Client: The target is the Legionella chemotaxis protein CheW: MTEPSKLKILLCRLSHVDVCIELQYVIKAFLIPLFKIIPNSPPYLAGLINWGGHSIPLVDWAFCMGSTREEPYSPDTPVLLCTDGKQFAGVIVDKILGLIEVEKTQLQLNDAFREEKAPFAAAVTIDANISLLIDIHQLLKIQLTESKIPALNNR

My starting minibinder is: NNPIPMMYYAQVLIFYLQLEQKLEKKDKKALKEAKKLFKKFAKAYKKGDKKRAKEIVKELEKIDKKANQ

Here is the predicted structure of the unmutated complex.
């Protein structure tokens, strides 16, 4: 049996940049549901959604990156249900561009990604566009800070 | 929190990666210079030094303009 040398990635857009995430961290994608707004929450935390009887945070990935949002969410706003095996989050993106396979050798791992506490681990070029591969564990660390939010402790 | 947004870092990183790919084919000396500049940018970002970060990006843009000739 030959193991594949390919990686499945989900391509997304956030504001002005393309990003991607390994498919193994994405449970499903759906359109933004009704969510409960948390008073005085940080701007990147849109609210809480119900998934399988559990409250999980709905985070705006572009806000996490320090972007601003000029338009309100719409019924067509995509959400990725993401996990690192310990925590779950609904992750708002601006657009889902597609699901592709890339060769692992297409991952750019050069010195730019080796800076101390670099926020991105790798990149891939798809049709002349560079997409930044995210570290899902860094994205989900925002939830650890938010563990003091009463709704996140509803387990 | 860092006064330099992570989105700005992402935009500069993408710009640098495009410049790196271009210079690798054209000018190895300029590539070395661009690599040093990006390292300085990453340090300025970590320190939250917005003015220094913007100055470094202007230097990277000068290298890019020369590479487009």
């Amino acid at each position: 049996m030959t193991e594949p040398s390919k990686l499945k990635i989900l391509l997304c857009r956030l504001s002005h940049v393309d990003v991607c995430i390994e498919l193994q961290y994405v449970i499903k994608a759906f359109l933004i549901p009704l969510f409960k707004i948390i008073p005085n929450s940080p701007p990147y935390l849109a609210g809480l959604i119900n998934w399988g009887g559990h409250s999980i945070p709905l985070v705006d990935w572009a806000f996490c990156m320090g972007s601003t949002r000029e338009e309100p969410y719409s019924p067509d706003t995509p959400v990725l249900l993401c996990t690192d095996g310990k925590q779950f989050a609904g992750v708002i993106v601006d657009k889902i561009l597609g699901l592709i396979e890339v060769e692992k050798t297409q991952l750019q791992l050069n010195d730019a990604f080796r800076e101390e506490k670099a926020p991105f681990a790798a990149a891939v070029t798809i049709d002349a566009n560079i997409s930044l591969l995210i570290d899902i564990h860094q994205l989900l660390k925002i939830q650890l800070t938010e563990s003091k939010i009463p709704a996140l402790n509803n387990r | 929190n860092n006064p330099i947004p992570m989105m700005y870092y992402a935009q500069v990183l993408i710009f640098y990666l495009q410049l790196e790919q271009k210079l690798e084919k054209k000018d190895k000396k300029a590539l070395k210079e661009a690599k040093k500049l990006f390292k300085k940018f990453a340090k300025a970002y970590k320190k939250g030094d917005k003015k220094r970060a913007k100055e470094i990006v202007k230097e990277l843009e000068k290298i890019d303009k020369k590479a487009n000739q």

Where does it sit?

Consultant: Its first helix lies across a hydrophobic patch formed by target V17, M65, F113, F120, I130 and L132. Its second meets the target loop around A112 and E115. Every structure and binding change here is a computational prediction, not an observation.

Client: The first candidate has A10L and Q11K. A10 touches target F120, and Q11 grazes target H16 and V17. True or false: predicted binding falls below the starting design's.

Consultant: True, far below, and no reliable bound arrangement emerges. Leucine may crowd F120, but the pair cannot be separated.

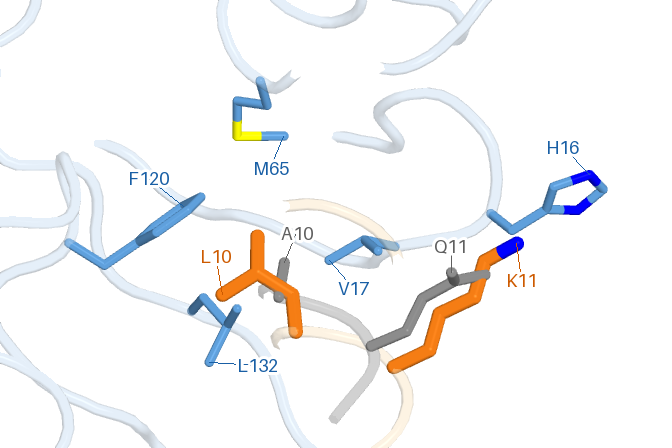
A10L and Q11K near target H16, V17 and F120, with old side chains gray, new ones orange and target residues blue. Each close-up shows one of several predicted models, with close polar atoms joined by dashes; the discussion ignores those that don't recur across predictions.

Client: Next come L13W, I14A, L17F and A42V. L13 meets target F113, F120 and L132; I14, target V17, I130 and L132; L17, target F113 and I130; and A42, target E115. Keep, cut or indifferent?

Consultant: Cut; predicted binding worsens sharply, leaving the placement uncertain. Adding two rings while shortening their neighbor could spoil the hydrophobic fit.

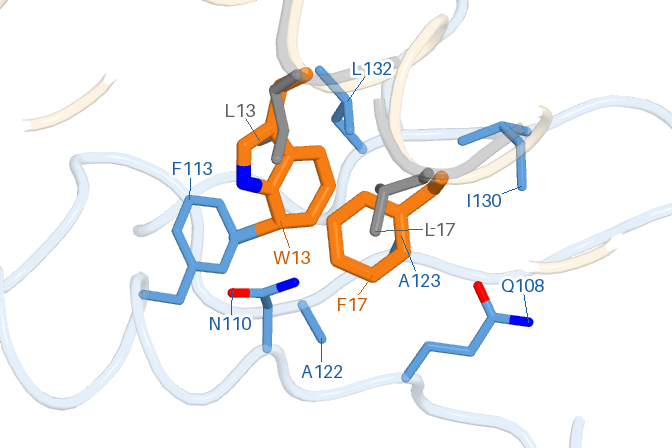
L13W and L17F beside target F113, I130 and L132.

Client: Q21 only brushes target Q108, T125 and I130. Is Q21V a help, a hindrance or neither?

Consultant: A predicted hindrance, with no dependable binding geometry. This partly polar edge may suit glutamine's amide better than short, nonpolar valine.

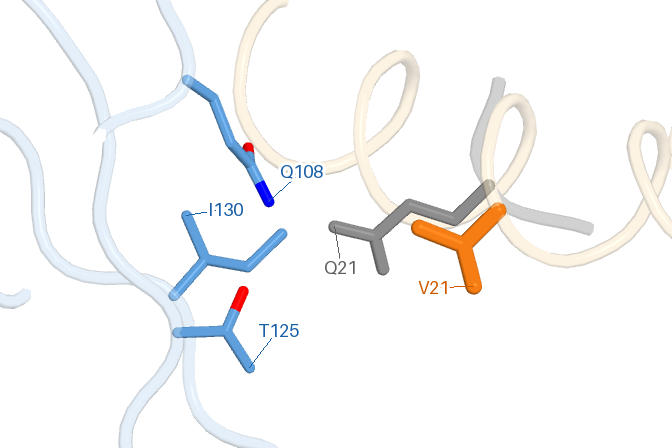
Q21V near target Q108, T125 and I130.

Client: Y9 rests against target P119 and F120, and K39 against target E115. True or false: Y9F with K39R weakens modelled binding.

Consultant: True, and the binder's position becomes unclear. The ring and the positive charge both survive, so the old contacts offer little explanation.

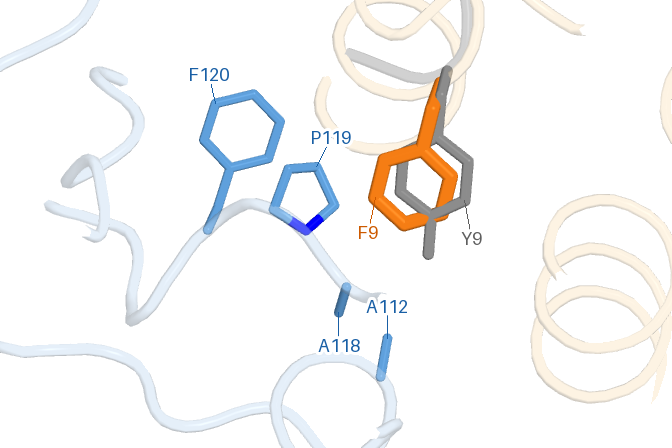
Y9F beside target A118, P119 and F120.

Client: F38 touches target A112. Your call on F38Y: keep, cut or indifferent?

Consultant: Cut; computed binding worsens, without a trustworthy placement. That single contact doesn't explain why an added hydroxyl matters.

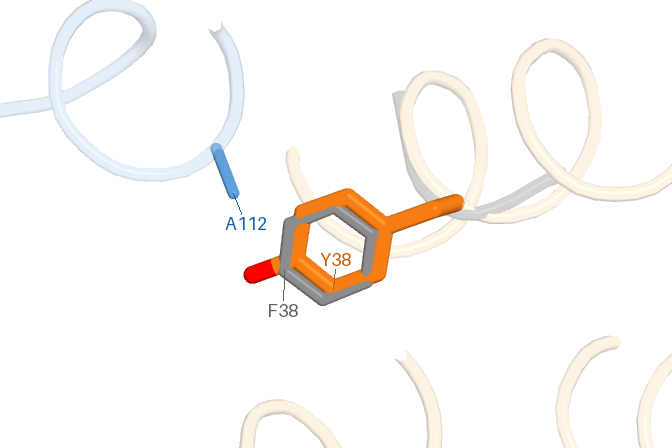
F38Y beside target A112.

Client: P5, just before the first helix, contacts target G66. What is your verdict on P5V?

Consultant: A large hindrance to predicted binding, with no settled geometry. Valine may start the helix poorly, having neither proline's rigid ring nor a polar group to cap it.

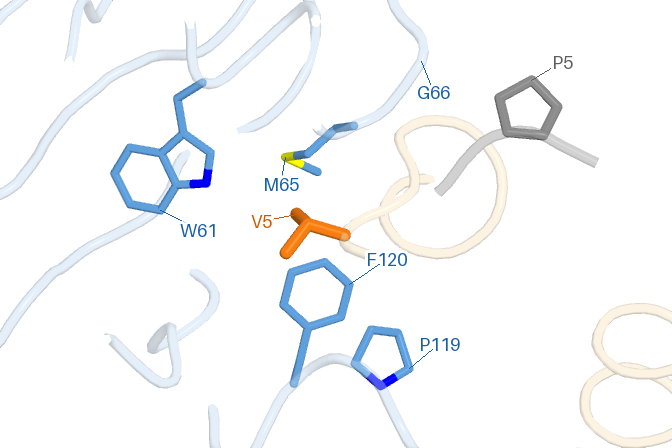
P5V, overlaid on the earlier design's pose, near target M65 and G66.

Client: Consider A10R, I14L, L17F and K46R. A10, I14 and L17 sit on the hydrophobic patch, while K46 forms a salt bridge with target E116. True or false: predicted binding drops.

Consultant: True, steeply, and the binder finds no convincing position. A long, charged arginine beside target F120 is one suspect among the four substitutions.

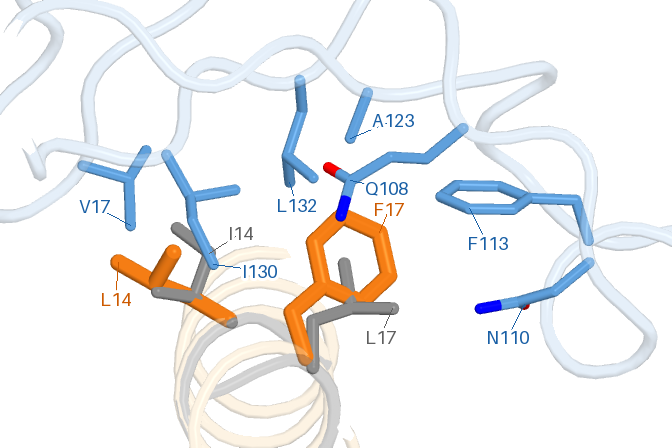
L17F and I14L, overlaid on the earlier design's pose, near target F113, I130 and L132.

Client: What about I14S, L17K, E20Q and F38Q? I14 and L17 share target I130, E20 hydrogen-bonds to target N110, and F38 meets target A112. Keep, cut or indifferent?

Consultant: Cut; modelled binding is far worse and its geometry unresolved. Making three hydrophobic contacts polar probably sacrifices the benefit of burying them away from water.

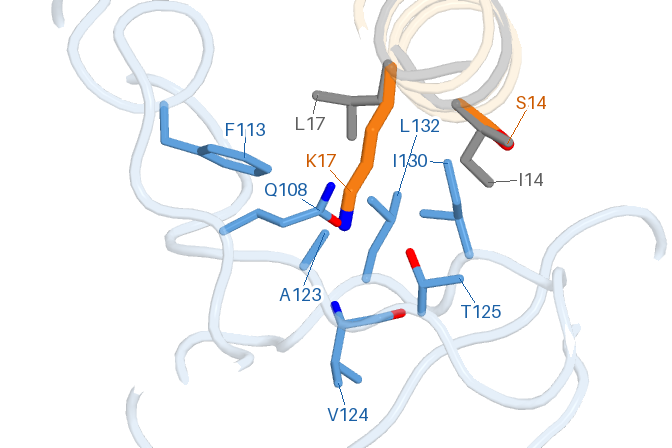
I14S and L17K, overlaid on the earlier design's pose, near target F113, I130 and L132.

Client: Now M7Q, Q11L, L13M and I14L. M7 touches target L14, V17 and M65, with a backbone hydrogen bond to M65. Q11 skims target H16 and V17, and L13 and I14 share target L132. Help, hindrance or neither?

Consultant: A major predicted hindrance, with no credible placement. Positions 13 and 14 stay hydrophobic, so shape may matter there, though no substitution is isolated.

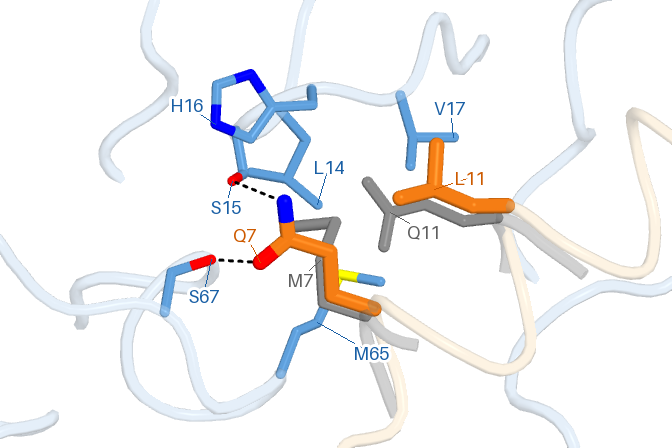
M7Q and Q11L near target L14, H16, V17 and M65.

Client: Take Y9F alone, where tyrosine meets target P119 and F120. True or false: computed binding weakens.

Consultant: True, and the placement is again doubtful. Losing the hydroxyl is enough without K39R, although it has no evident hydrogen-bond partner on the target.

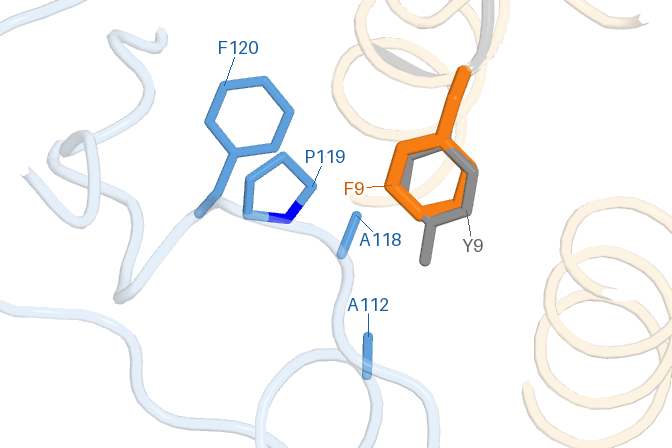
Y9F alone, near target A112, P119 and F120.

Client: This candidate combines P5T, M6L, M7K and Q18K. P5 touches target G66; M6, target M65, P119 and F120; M7, target L14, V17 and M65; and Q18, target I130. Both methionines make backbone hydrogen bonds to M65. Your call?

Consultant: Keep; predicted binding improves, making this the current lead. T5, L6 and K18 retain their predecessors' partners, though L6 lacks the backbone bond. K7 keeps its bond and touches target S15 and M65. Binder L13 loses target F120, and I14 loses target V17. Threonine may cap the helix as valine cannot, but credit belongs to the group.

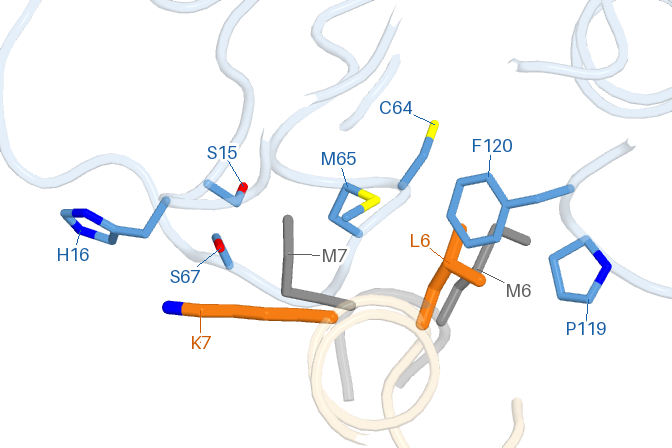
M7K and M6L near target S15, M65, P119 and F120.

Client: E24 has no lasting contact with the target. Your verdict on E24K in the current lead?

Consultant: A predicted help, so it carries forward. K24 makes no lasting contact either, but binder L6 gains target A118, Y9 gains target E115, and L13 regains target F120. The charge reversal may act indirectly, perhaps by changing how the helices settle.

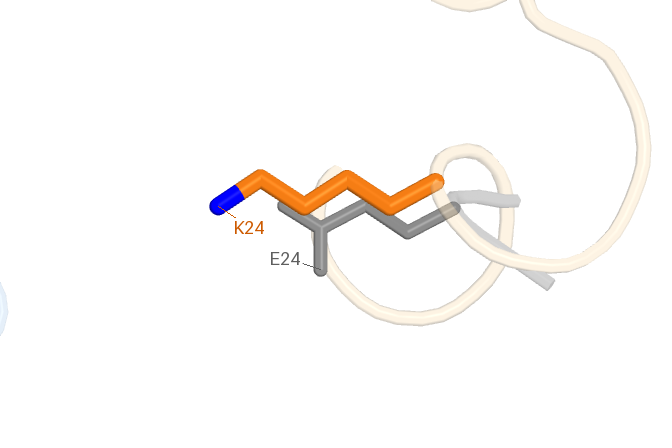
E24K, with no target residue close enough to draw.

Client: A10 now nestles against target V17 and F120. True or false: with A10L alone, modelled binding falls below the current lead's.

Consultant: True, by a wide margin, and no clear placement remains. The likely cause is too little room for leucine, which also fits the earlier result with Q11K.

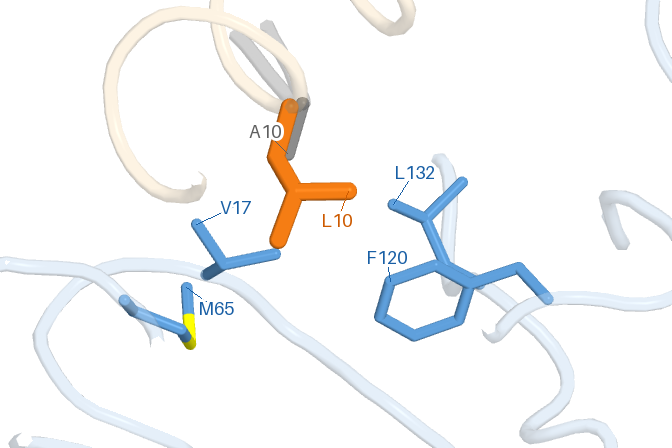
A10L among target V17, M65, F120 and L132.

Client: F38 still touches target A112. Keep, cut or indifferent on F38Y in this background?

Consultant: Indifferent; predicted binding is about flat, so the current lead retains F38. Y38 still meets A112, while binder Y16 loses that contact and K46 stops resting against target K117. The hydroxyl's cost apparently depends on the surrounding design.

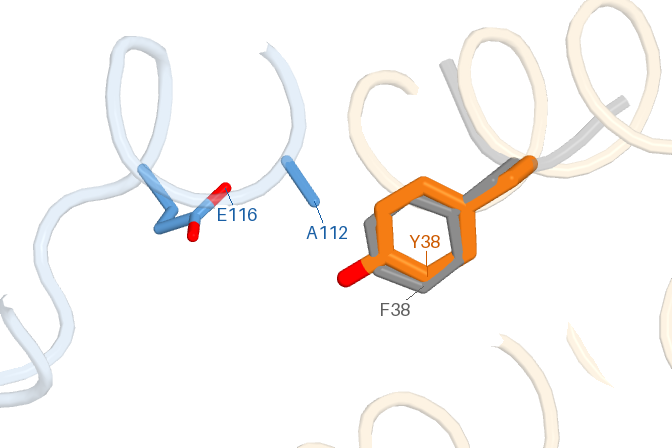
F38Y near target A112 and E116.

Client: K28 has no persistent target contact, while K46 touches target K117 and makes a backbone hydrogen bond with it. Are K28P and K46R a help, a hindrance or neither?

Consultant: A help in the prediction, and both join the current lead. R46 keeps that bond and lies against target E115, forming a salt bridge. P28 remains off the interface but might steady the second helix's start. Either could be responsible.

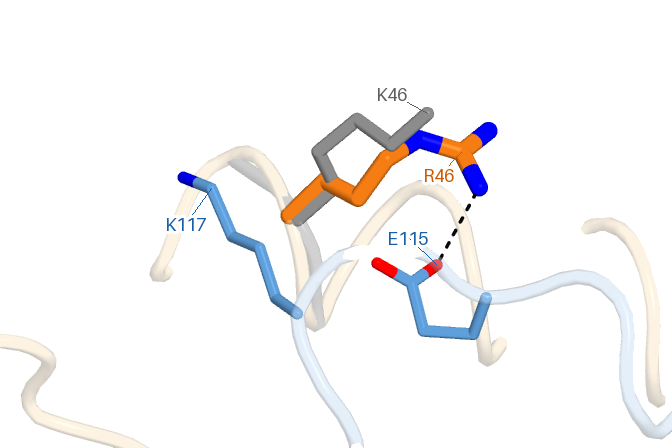
K46R beside target E115 and K117.

Client: Next are Y9F, A10S, F38Y and Y45W. Y9 meets target E115, A118 and F120; A10, target V17 and F120; and F38, target A112. Y45 touches target E115 and K117, hydrogen-bonding to the latter's backbone. True or false: predicted binding declines.

Consultant: True, severely, with no reliable geometry. Tryptophan may disrupt that bond, and serine brings polarity to a hydrophobic spot. Y9F was also unfavorable alone, so blame remains unassigned.

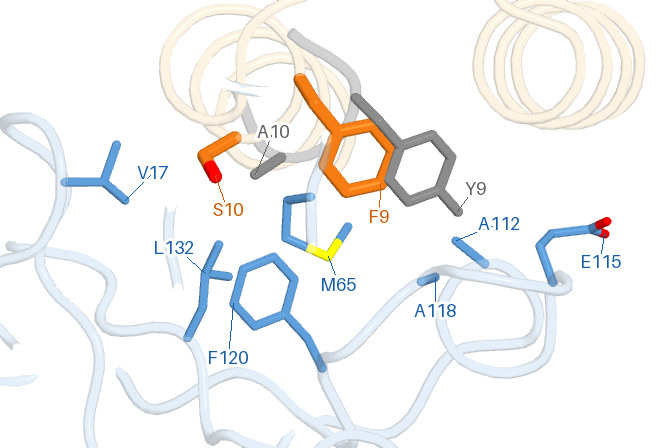
Y9F and A10S near target V17, E115, A118 and F120.

Client: L6 touches target M65, A118, P119 and F120, and now has the backbone bond to M65. Your call on L6Y?

Consultant: Cut; computed binding worsens greatly. Y6 still reaches M65, A118 and P119, but loses F120 and the bond. Binder Y9 gains a hydrogen bond to target A112's backbone, while Y45 loses its hold on target E115 and K117. The bulky ring probably shifts the binder.

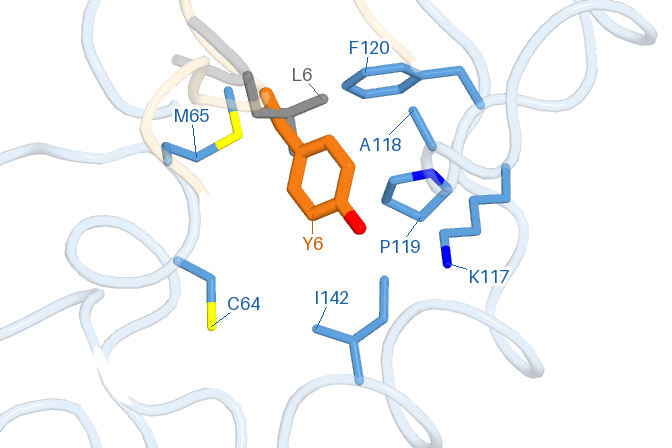
L6Y near target M65, A118, P119 and F120.

Client: Which design is best overall?

Consultant: The one carrying P5T, M6L, M7K, Q18K, E24K, K28P and K46R. It is predicted to bind far better than the start, with a confidently modelled interface: NNPITLKYYAQVLIFYLKLEQKLKKKDPKALKEAKKLFKKFAKAYRKGDKKRAKEIVKELEKIDKKANQ

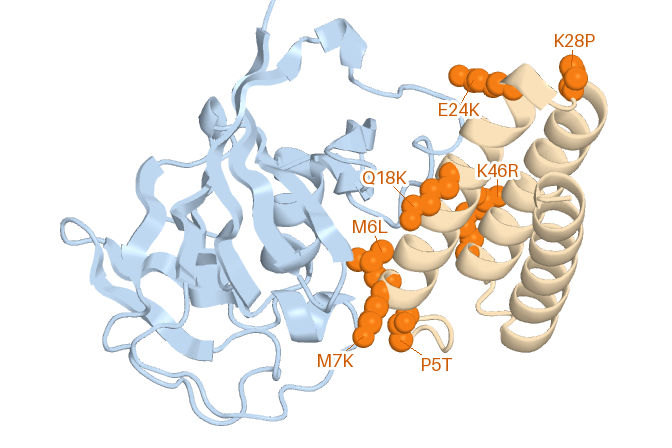
The final complex, with the target pale blue, the binder pale orange and side chains changed from the start as orange spheres.

Client: What does this target want from a binder?

Consultant: The predictions favor an aliphatic face on the first helix: L6 against target M65 and F120, small A10 against target V17 and F120, and L13, I14 and L17 across target F113, I130 and L132. Backbone bonds from binder positions 6 and 7 anchor it to M65.

At the rim, they favor Y9 by target A118, F38 by target A112, and side chains that can hydrogen-bond: E20 to target N110, Q21 to target Q108, and Y45 to target K117's backbone. Binder R46 supplies a positive charge for target E115, and lysine beats glutamate at position 24, off the interface.

They argue against tyrosine at 6, leucine at 10, phenylalanine at 9, and valine at 5 or 21. Reshaping 13, 14 and 17 or adding polarity there also looks risky, though that evidence comes only from combined substitutions.